The target is an SCP-2 sterol transfer family protein from Desulfoluna.

Target sequence: MNFFKRRLIEHRVKGAVGLINSRAMDLFLETLLSLMRFAFILDRDFRRNIEGFQGRYAFTSRDGRIAASALFDGSRMKVKNRAVDEADVTIVFKDGKALRRFLFSENPDIIKAILDNEISYTGNLNYLAKFAYMAKHLQLNFAS

Starting nanobody, numbered sequentially along the chain: EVQLVESGGGLVQAGGSLRLSCVASGIDIKKSQIAWYRQPPGNERDWVATILKDQLYYADSVKGRFTVSRDNAKNTLYLQMNSLEPEDTATYYCWDNKRKIWGQGTLVTVSS

The two are predicted to dock like this:
């Protein structure tokens, strides 16, 4: 992804989030996960993060307005617009604003977010750490 | 196939109590994220409460007054509403997050 396309996408996404409710945040999350999948296709170094990794992530909110899944099968990532039942970890955001605050944080901190009642989870905490690492890696790529 | 059916609505005096039921078919409510929403007359639907497996979440406006419970054998979700106020007047709906489906709703009217 070249510099101009990256900046245009970030600008449009930030503008949309500032104007729209939980439904917009659901679309934003799906879009972000799709961009993450796209980065795995284009960037060999980024793809290394998922080689041999299997994991099923569900993302939802307490009000049920956010629903997405990221599925890793050891070689690729799939994105779904719903929360799958058999997730290794389900990450539950308080609401769309909590999702926005977490995604736009300079240094996302899962533990702090849980302590602040912004995020809760069910399932295996180790998968949360892997997701946080991948999200931070993606953020650094866009910042360059 | 997949269906949510709410019941138990009615007219109740302020300070009273009412229990709503949401009977699910075609899904296993134990494994699902199901939410209660309400739509006051002339307004948008507002989130009330959610059950996700064994985790319970409540909107601030109903905390301490409303309780969600589940009967897995009957595949039914309950909303126990206590200390009802006129502002609680609304049509109450179940929402299945996974399948993006609503029930038909049940009307609750709280009079002064």
């Amino acid at each position: 992804m070249n510099f101009f396309k990256r900046r245009l996408i970030e600008h449009r996404v930030k503008g949309a989030v500032g104007l729209i409710n939980s439904r917009a945040m659901d679309l934003f999350l799906e879009t972000l996960l799709s961009l993450m999948r796209f980065a795995f296709i284009l960037d060999r170094d980024f793809r290394r993060n998922i080689e041999g990794f299997q994991g099923r992530y569900a993302f939802t909110s307490r009000d049920g307005r956010i629903a997405a899944s990221a599925l890793f099968d050891g070689s690729r990532m799939k994105v779904k617009n719903r929360a799958v039942d058999e997730a290794d970890v389900t990450i539950v955001f308080k609401d769309g604003k909590a999702l926005r605050r977490f995604l736009f944080s300079e240094n996302p901190d899962i533990i702090k977010a849980i302590l602040d009642n912004e995020i809760s989870y069910t399932g295996n905490l180790n998968y949360l750490a892997k997701f946080a690492y991948m999200a931070k890696h993606l953020q650094l790529n866009f910042a360059s | 196939e997949v269906q949510l059916v709410e019941s138990g609505g009615g007219l109740v005096q302020a300070g009273g109590s009412l229990r709503l039921s949401c009977v699910a078919s075609g899904i296993d409510i134990k494994k699902s994220q199901i939410a209660w929403y309400r739509q006051p007359p002339g307004n948008e639907r507002d989130w009330v409460a959610t059950i996700l497996k064994d985790q319970l979440y409540y909107a601030d406006s109903v905390k301490g007054r409303f309780t969600v419970s589940r009967d897995n054998a009957k595949n039914t979700l309950y909303l126990q509403m206590n200390s009802l106020e006129p502002e609680d007047t609304a049509t109450y709906y179940c929402w299945d997050n996974k399948r993006k489906i609503w029930g038909q709703g049940t009307l609750v009217t709280v009079s002064s």

Every structure and binding outcome here is a computed prediction, and none has been measured.

Problem: The starting nanobody is our reference. What happens if we give it Y to V at position 57, in CDR2, and K to R at position 98, in CDR3?

Solution: Predicted affinity falls sharply. Binder Y57 rests against target R62 and V92 and hydrogen-bonds to target S120, while binder K98 forms a salt bridge with target D85. The variant cannot be placed reliably. Arginine keeps the charge, so the lost ring is the likelier cause, though this step cannot separate the two.

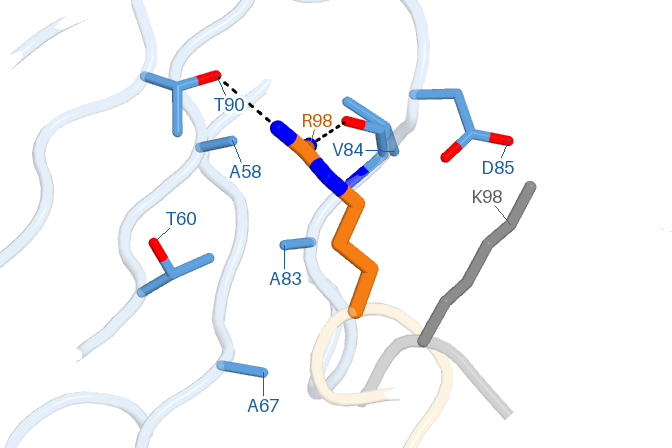
K to R at position 98 near target A83 and D85, with the old side chain gray, the new one orange and target residues blue. The close-ups each come from a single predicted structure, whose polar contacts are dashed; the discussion ignores those that don't recur across predictions.

Problem: What about Y to Q at position 57 on its own?

Solution: It ranks far worse, with no dependable binding arrangement. Glutamine can form hydrogen bonds, but presumably cannot replace the broad face that tyrosine lays against target R62 and V92.

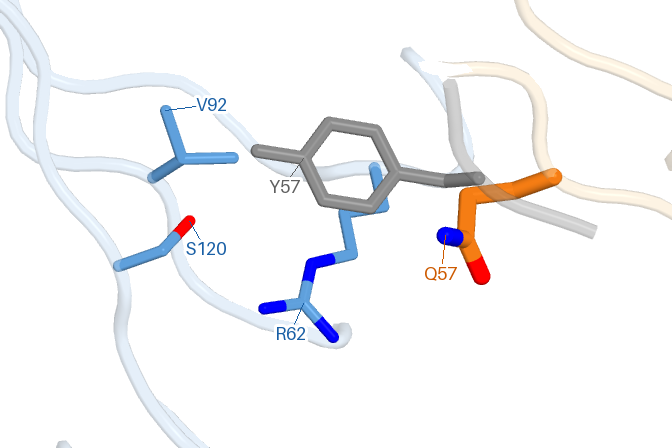
Y to Q at position 57, with target R62, V92 and S120.

Problem: Suppose we combine Y to E at position 57 with N to Q at position 97, in CDR3. How does the binder fare?

Solution: Predicted binding is reduced. Glutamate might in principle pair with target R62, but no reliable complex supports that idea. Glutamine lengthens a side chain that hydrogen-bonds to target T60 and touches target G64, so either substitution could contribute.

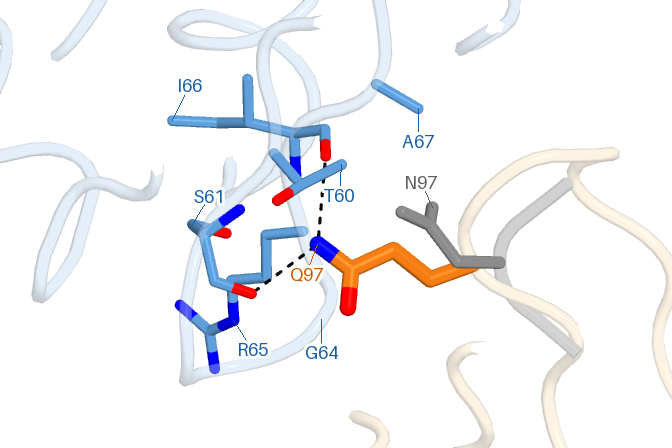
N to Q at position 97, with target T60 and G64.

Problem: How does Y to M at position 57 compare with the reference?

Solution: Predicted affinity is much lower, and the binder's placement is uncertain. A flexible hydrophobic chain appears to be a poor stand-in for a flat ring beside target R62 and V92.

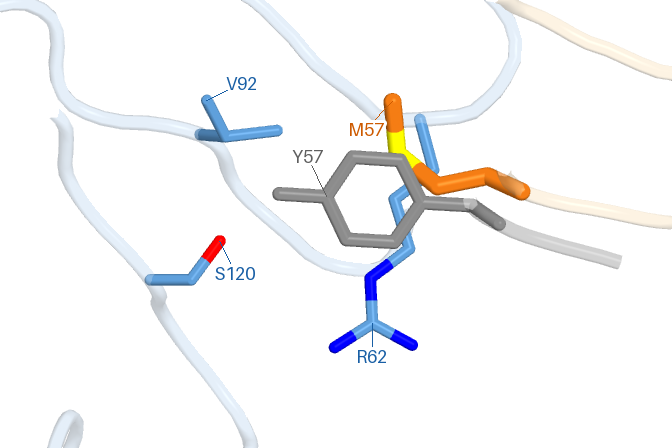
Y to M at position 57, beside target R62, V92 and S120.

Problem: What follows from Y to S at position 57 together with K to R at position 100, in CDR3?

Solution: The pair ranks worse and yields no trustworthy complex. Serine keeps a hydroxyl but loses the ring and its reach. Binder K100 makes a salt bridge with target D26, and arginine preserves that charge in a different shape, with unknown effect.

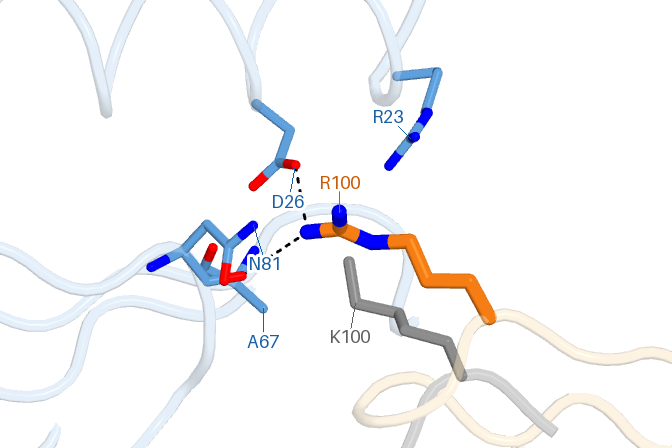
K to R at position 100, with target D26, A67 and N81.

Problem: Elsewhere in CDR2, what do L to A at position 52 and K to R at position 53 do?

Solution: Together they are predicted to be damaging. Binder L52 only grazes target T60, T90 and V92, and binder K53 just brushes target T122. The variant has no settled placement, and such light contacts do not explain the loss.

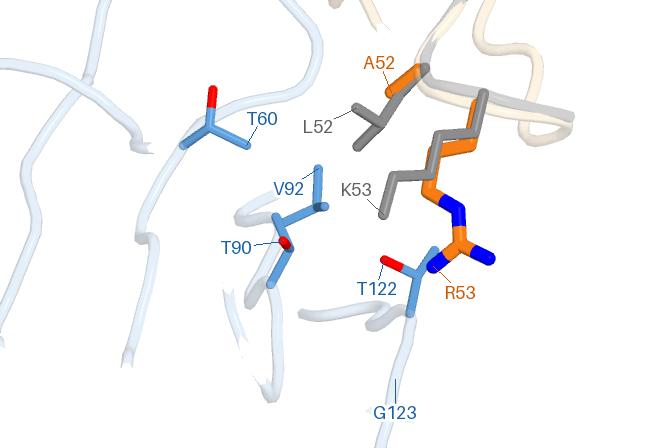
L to A at position 52 and K to R at position 53, laid onto the reference pose near target T60, T90, V92 and T122.

Problem: What would you expect from Q to S at position 55, also in CDR2, with Y to Q at position 57?

Solution: Predicted binding is greatly reduced, leaving no clear docking arrangement. Binder Q55 hydrogen-bonds to the backbone of target Y121 and leans on target T122, which serine may be too short to reach. However, glutamine at position 57 is already very costly alone, so we learn little about position 55.

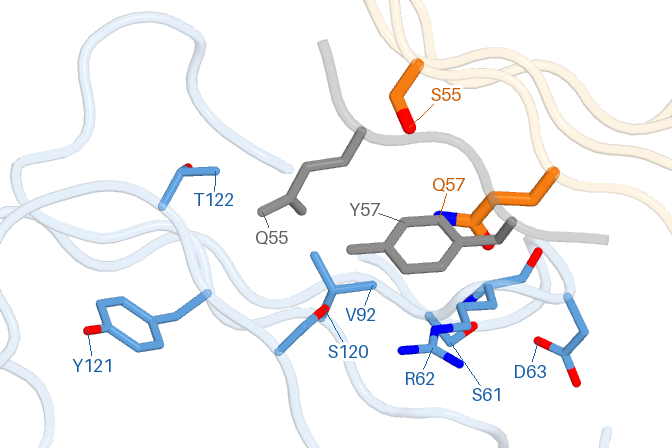
Q to S at position 55 and Y to Q at position 57, with target R62, V92, Y121 and T122.

Problem: What is the effect of N to T at position 97 alone?

Solution: It is predicted to be tolerated, ranking about the same, and the reference stays. Threonine keeps the contact with target G64 but gives up the hydrogen bond to target T60, suggesting that this bond adds little.

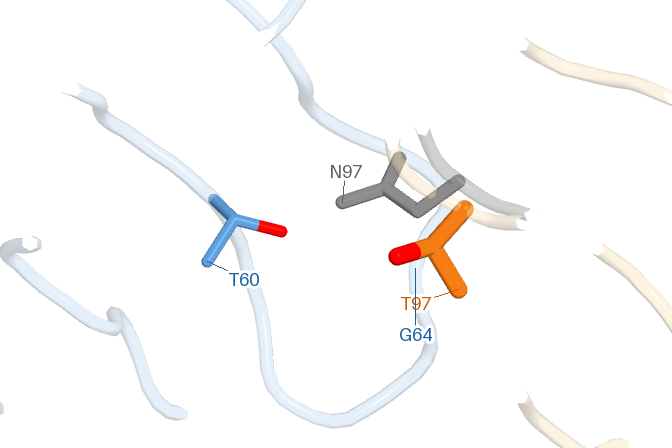
N to T at position 97 near target T60 and G64, with the old binder laid onto the new pose.

Problem: Now take L to I at position 52 and N to D at position 97. Where does this pair rank?

Solution: It ranks far worse, and its contacts cannot be read with confidence. Aspartate would bring a negative charge beside target T60 and G64, where shedding water could be costly. Isoleucine moves a branch closer to the binder backbone and may share the blame.

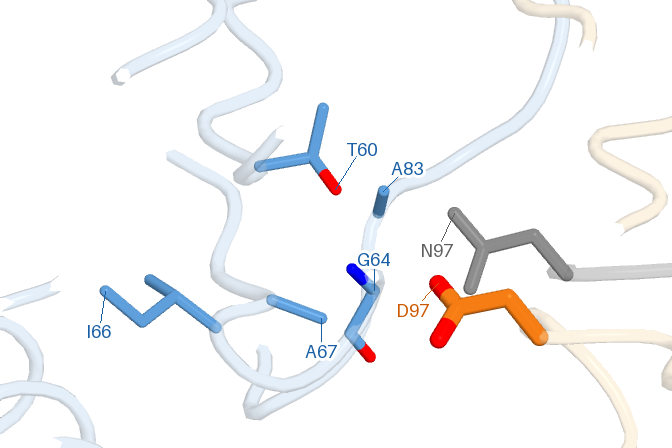
N to D at position 97, with target T60, G64 and A67.

Problem: And if N to D at position 97 comes with Y to F at position 57?

Solution: Predicted affinity again falls steeply, with no reliable complex. Phenylalanine keeps the ring but lacks the hydroxyl that bonds to target S120. Aspartate is common to this step and the previous one, which makes it a suspect and leaves phenylalanine's own effect open.

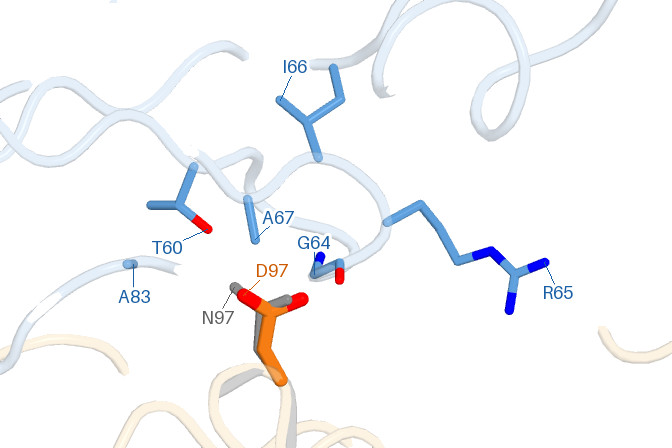
N to D at position 97, laid onto the reference pose near target T60, G64 and R65.

Problem: What if we remove a side chain altogether, with Q to G at position 55?

Solution: Predicted binding is essentially unchanged, so we keep the reference. The contacts with target Y121 and T122 disappear and the binder shifts. Binder Q33 trades its hydrogen bonds to target T60 and S61 for one to the backbone of target I66, and binder Y57 loses its bond to target S120. Binder W95 and N97 now meet target R65, which may compensate.

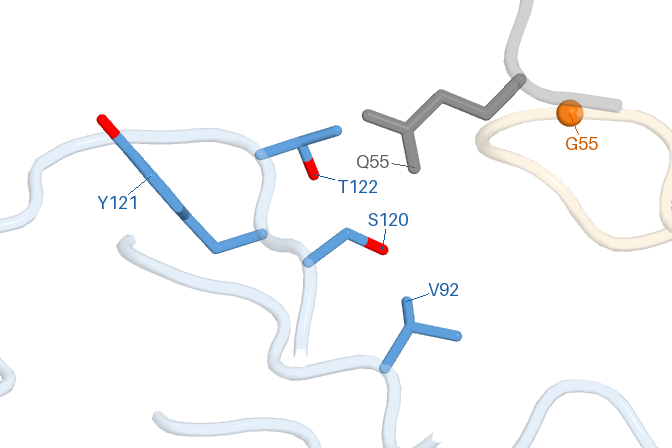
Q to G at position 55, with target Y121 and T122.

Problem: What does a different ring do, as in Y to H at position 57?

Solution: It is predicted to be severely damaging, and no convincing placement emerges. Histidine is smaller and more polar than tyrosine, so aromatic character alone seems insufficient against target R62 and V92.

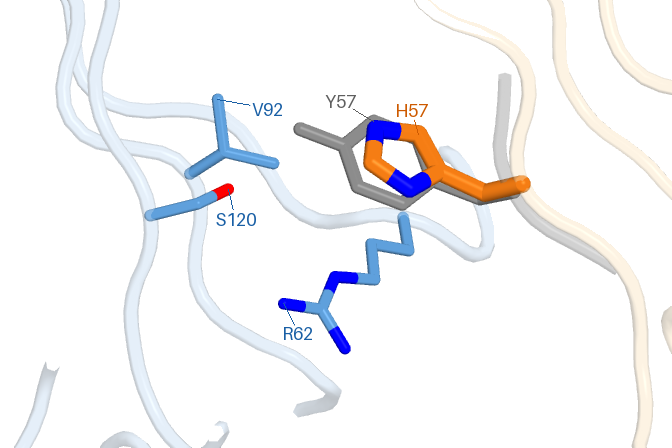
Y to H at position 57, near target R62, V92 and S120.

Problem: Consider D to E at position 54, in CDR2, with N to A at position 97. What is the result?

Solution: Predicted affinity rises, and both substitutions enter the reference. Neither acid at position 54 holds a steady target contact. Binder A97 still touches target G64, without the bond to target T60. Binder K98 now lies against target A83 instead of D85 and bonds to it backbone to backbone, while the backbone of binder R45 gains a hydrogen bond to target R65. A smaller residue may let CDR3 settle more closely, but neither substitution is tested alone.

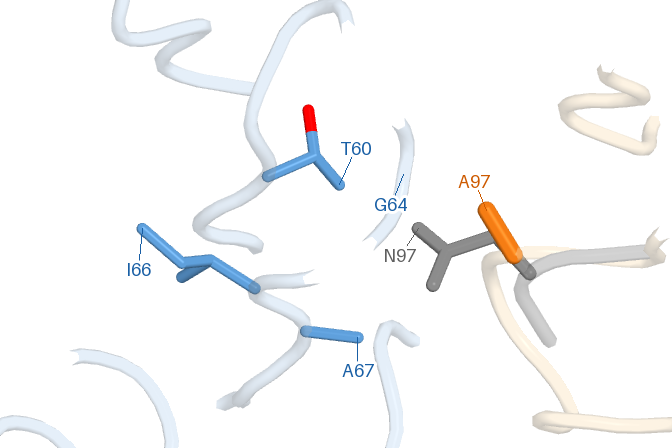
N to A at position 97, with target T60, G64 and A67.

Problem: From this new reference, what do Q to S at position 33, in CDR1, and K to S at position 100 bring?

Solution: Predicted affinity is far lower. Binder Q33 rests on target T60 and hydrogen-bonds to it and to the backbone of target S61. In this reference, binder K100 pairs with target D26 and E30, lies along target A67, and bonds to the backbones of target A67 and N81. The variant has no dependable placement, plausibly because serine lacks the reach at both sites and the charge at position 100.

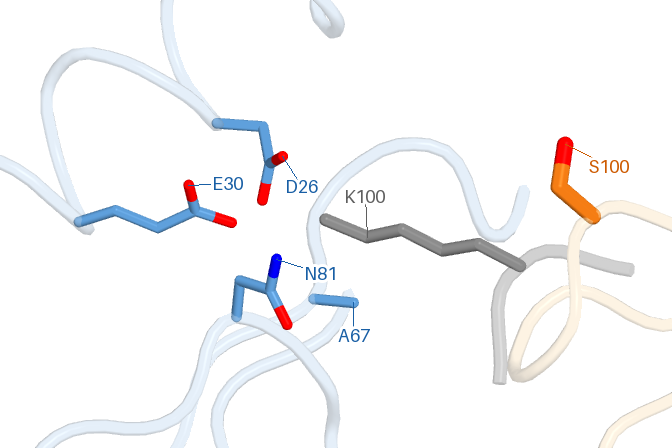
K to S at position 100, with target D26, E30, A67 and N81.

Problem: How about Y to D at position 57 with K to Y at position 100?

Solution: This ranks far worse and cannot be docked with confidence. The pair removes both the ring against target R62 and the positive charge facing target D26 and E30. Either loss could account for the result.

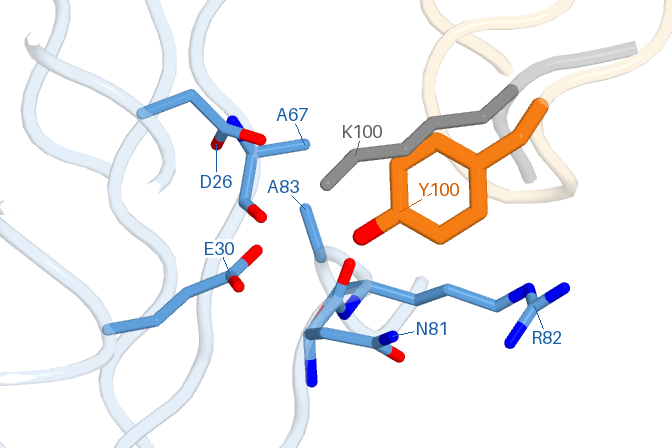
K to Y at position 100, laid onto the reference pose near target D26, E30, A67 and N81.

Problem: What comes of Y to N at position 57 with R to F at position 99, in CDR3?

Solution: Predicted binding is strongly reduced, and the complex is uncertain. Phenylalanine cannot reproduce the salt bridge from binder R99 to target D85. Asparagine probably covers target R62 poorly, so we cannot tell how much that bridge is worth.

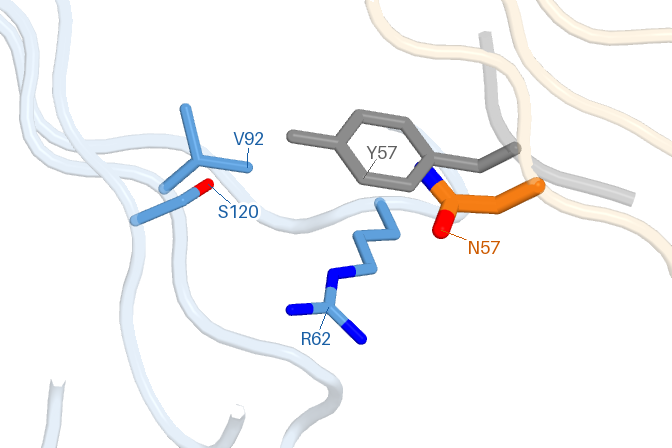
Y to N at position 57, with target R62, V92 and S120.

Problem: What happens with Y to W at position 57?

Solution: The substitution is predicted to be advantageous and joins the reference. In the outgoing reference, binder Y57 lies against target R62 and bonds to target S120; tryptophan drops that bond but covers both target R62 and V92. Binder W47 gains a hydrogen bond to the backbone of target R62, and binder L52 meets target T122, while binder Y37 and R45 lose hydrogen bonds to target R65. A broad aromatic surface seems to matter more here than the hydroxyl.

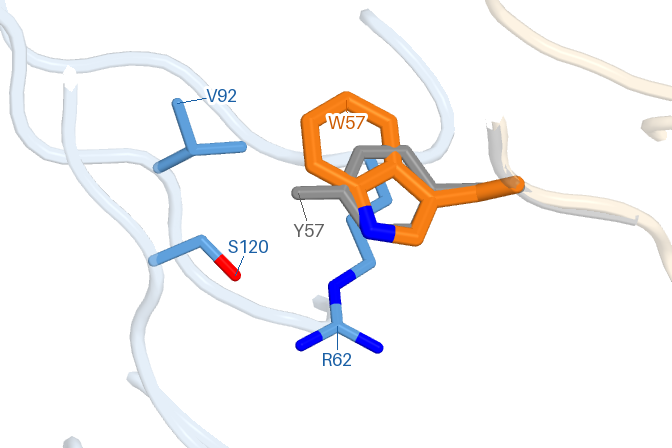
Y to W at position 57 near target R62, V92 and S120, with the old binder laid onto the new pose.

Problem: How do Q to D at position 33 and L to V at position 52 affect this reference?

Solution: Predicted affinity falls a long way, with no reliable arrangement to inspect. Aspartate is shorter than glutamine and its charged side chain cannot donate hydrogen bonds, which may disrupt the links to target T60 and S61. Valine may also fall short of target T122. Their shares remain unresolved.

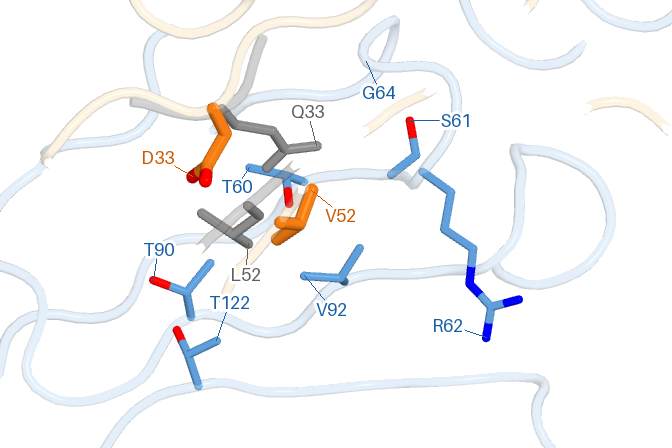
Q to D at position 33 and L to V at position 52, laid onto the reference pose near target T60, S61 and T122.

The best design overall carries D to E at position 54, Y to W at position 57 and N to A at position 97. It ranks far better than the start, and its interface is predicted with moderate confidence.

Final sequence: EVQLVESGGGLVQAGGSLRLSCVASGIDIKKSQIAWYRQPPGNERDWVATILKEQLWYADSVKGRFTVSRDNAKNTLYLQMNSLEPEDTATYYCWDAKRKIWGQGTLVTVSS

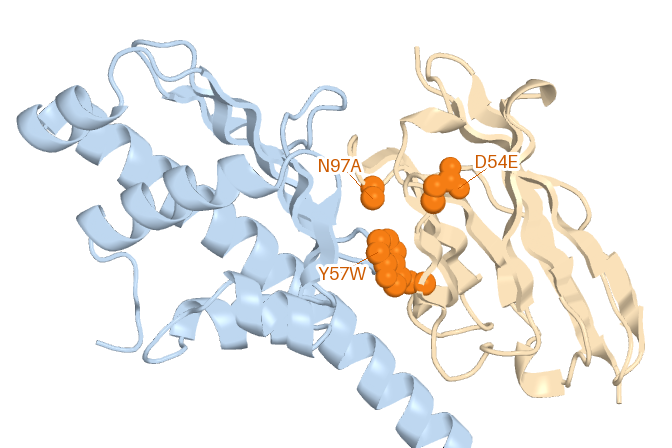
The whole final complex, with the target pale blue, the binder pale orange and side chains that differ from the start as orange spheres.

What, then, does this target want? The predictions favor a large aromatic residue at binder position 57, with tryptophan the best tried, covering target R62 and V92. Binder Q33, Y37, W47, T50 and W95 grip the target stretch from T60 to R65 through packing and hydrogen bonds, mostly to its backbone, though only Q33 among them is ever varied. Binder position 97, against target G64, appears to suit a compact, uncharged residue. Positive side chains complete the modelled interface, with binder K98 and R99 at target D85 and binder K100 at target D26 and E30. Binder position 55 can lose its side chain at little predicted cost.

The clearest thing to avoid is a flexible chain or a small polar ring at position 57. The predictions also disfavor aspartate at position 97, shortening Q33, and removing the positive charge at position 99 or 100, although those warnings rest on paired substitutions.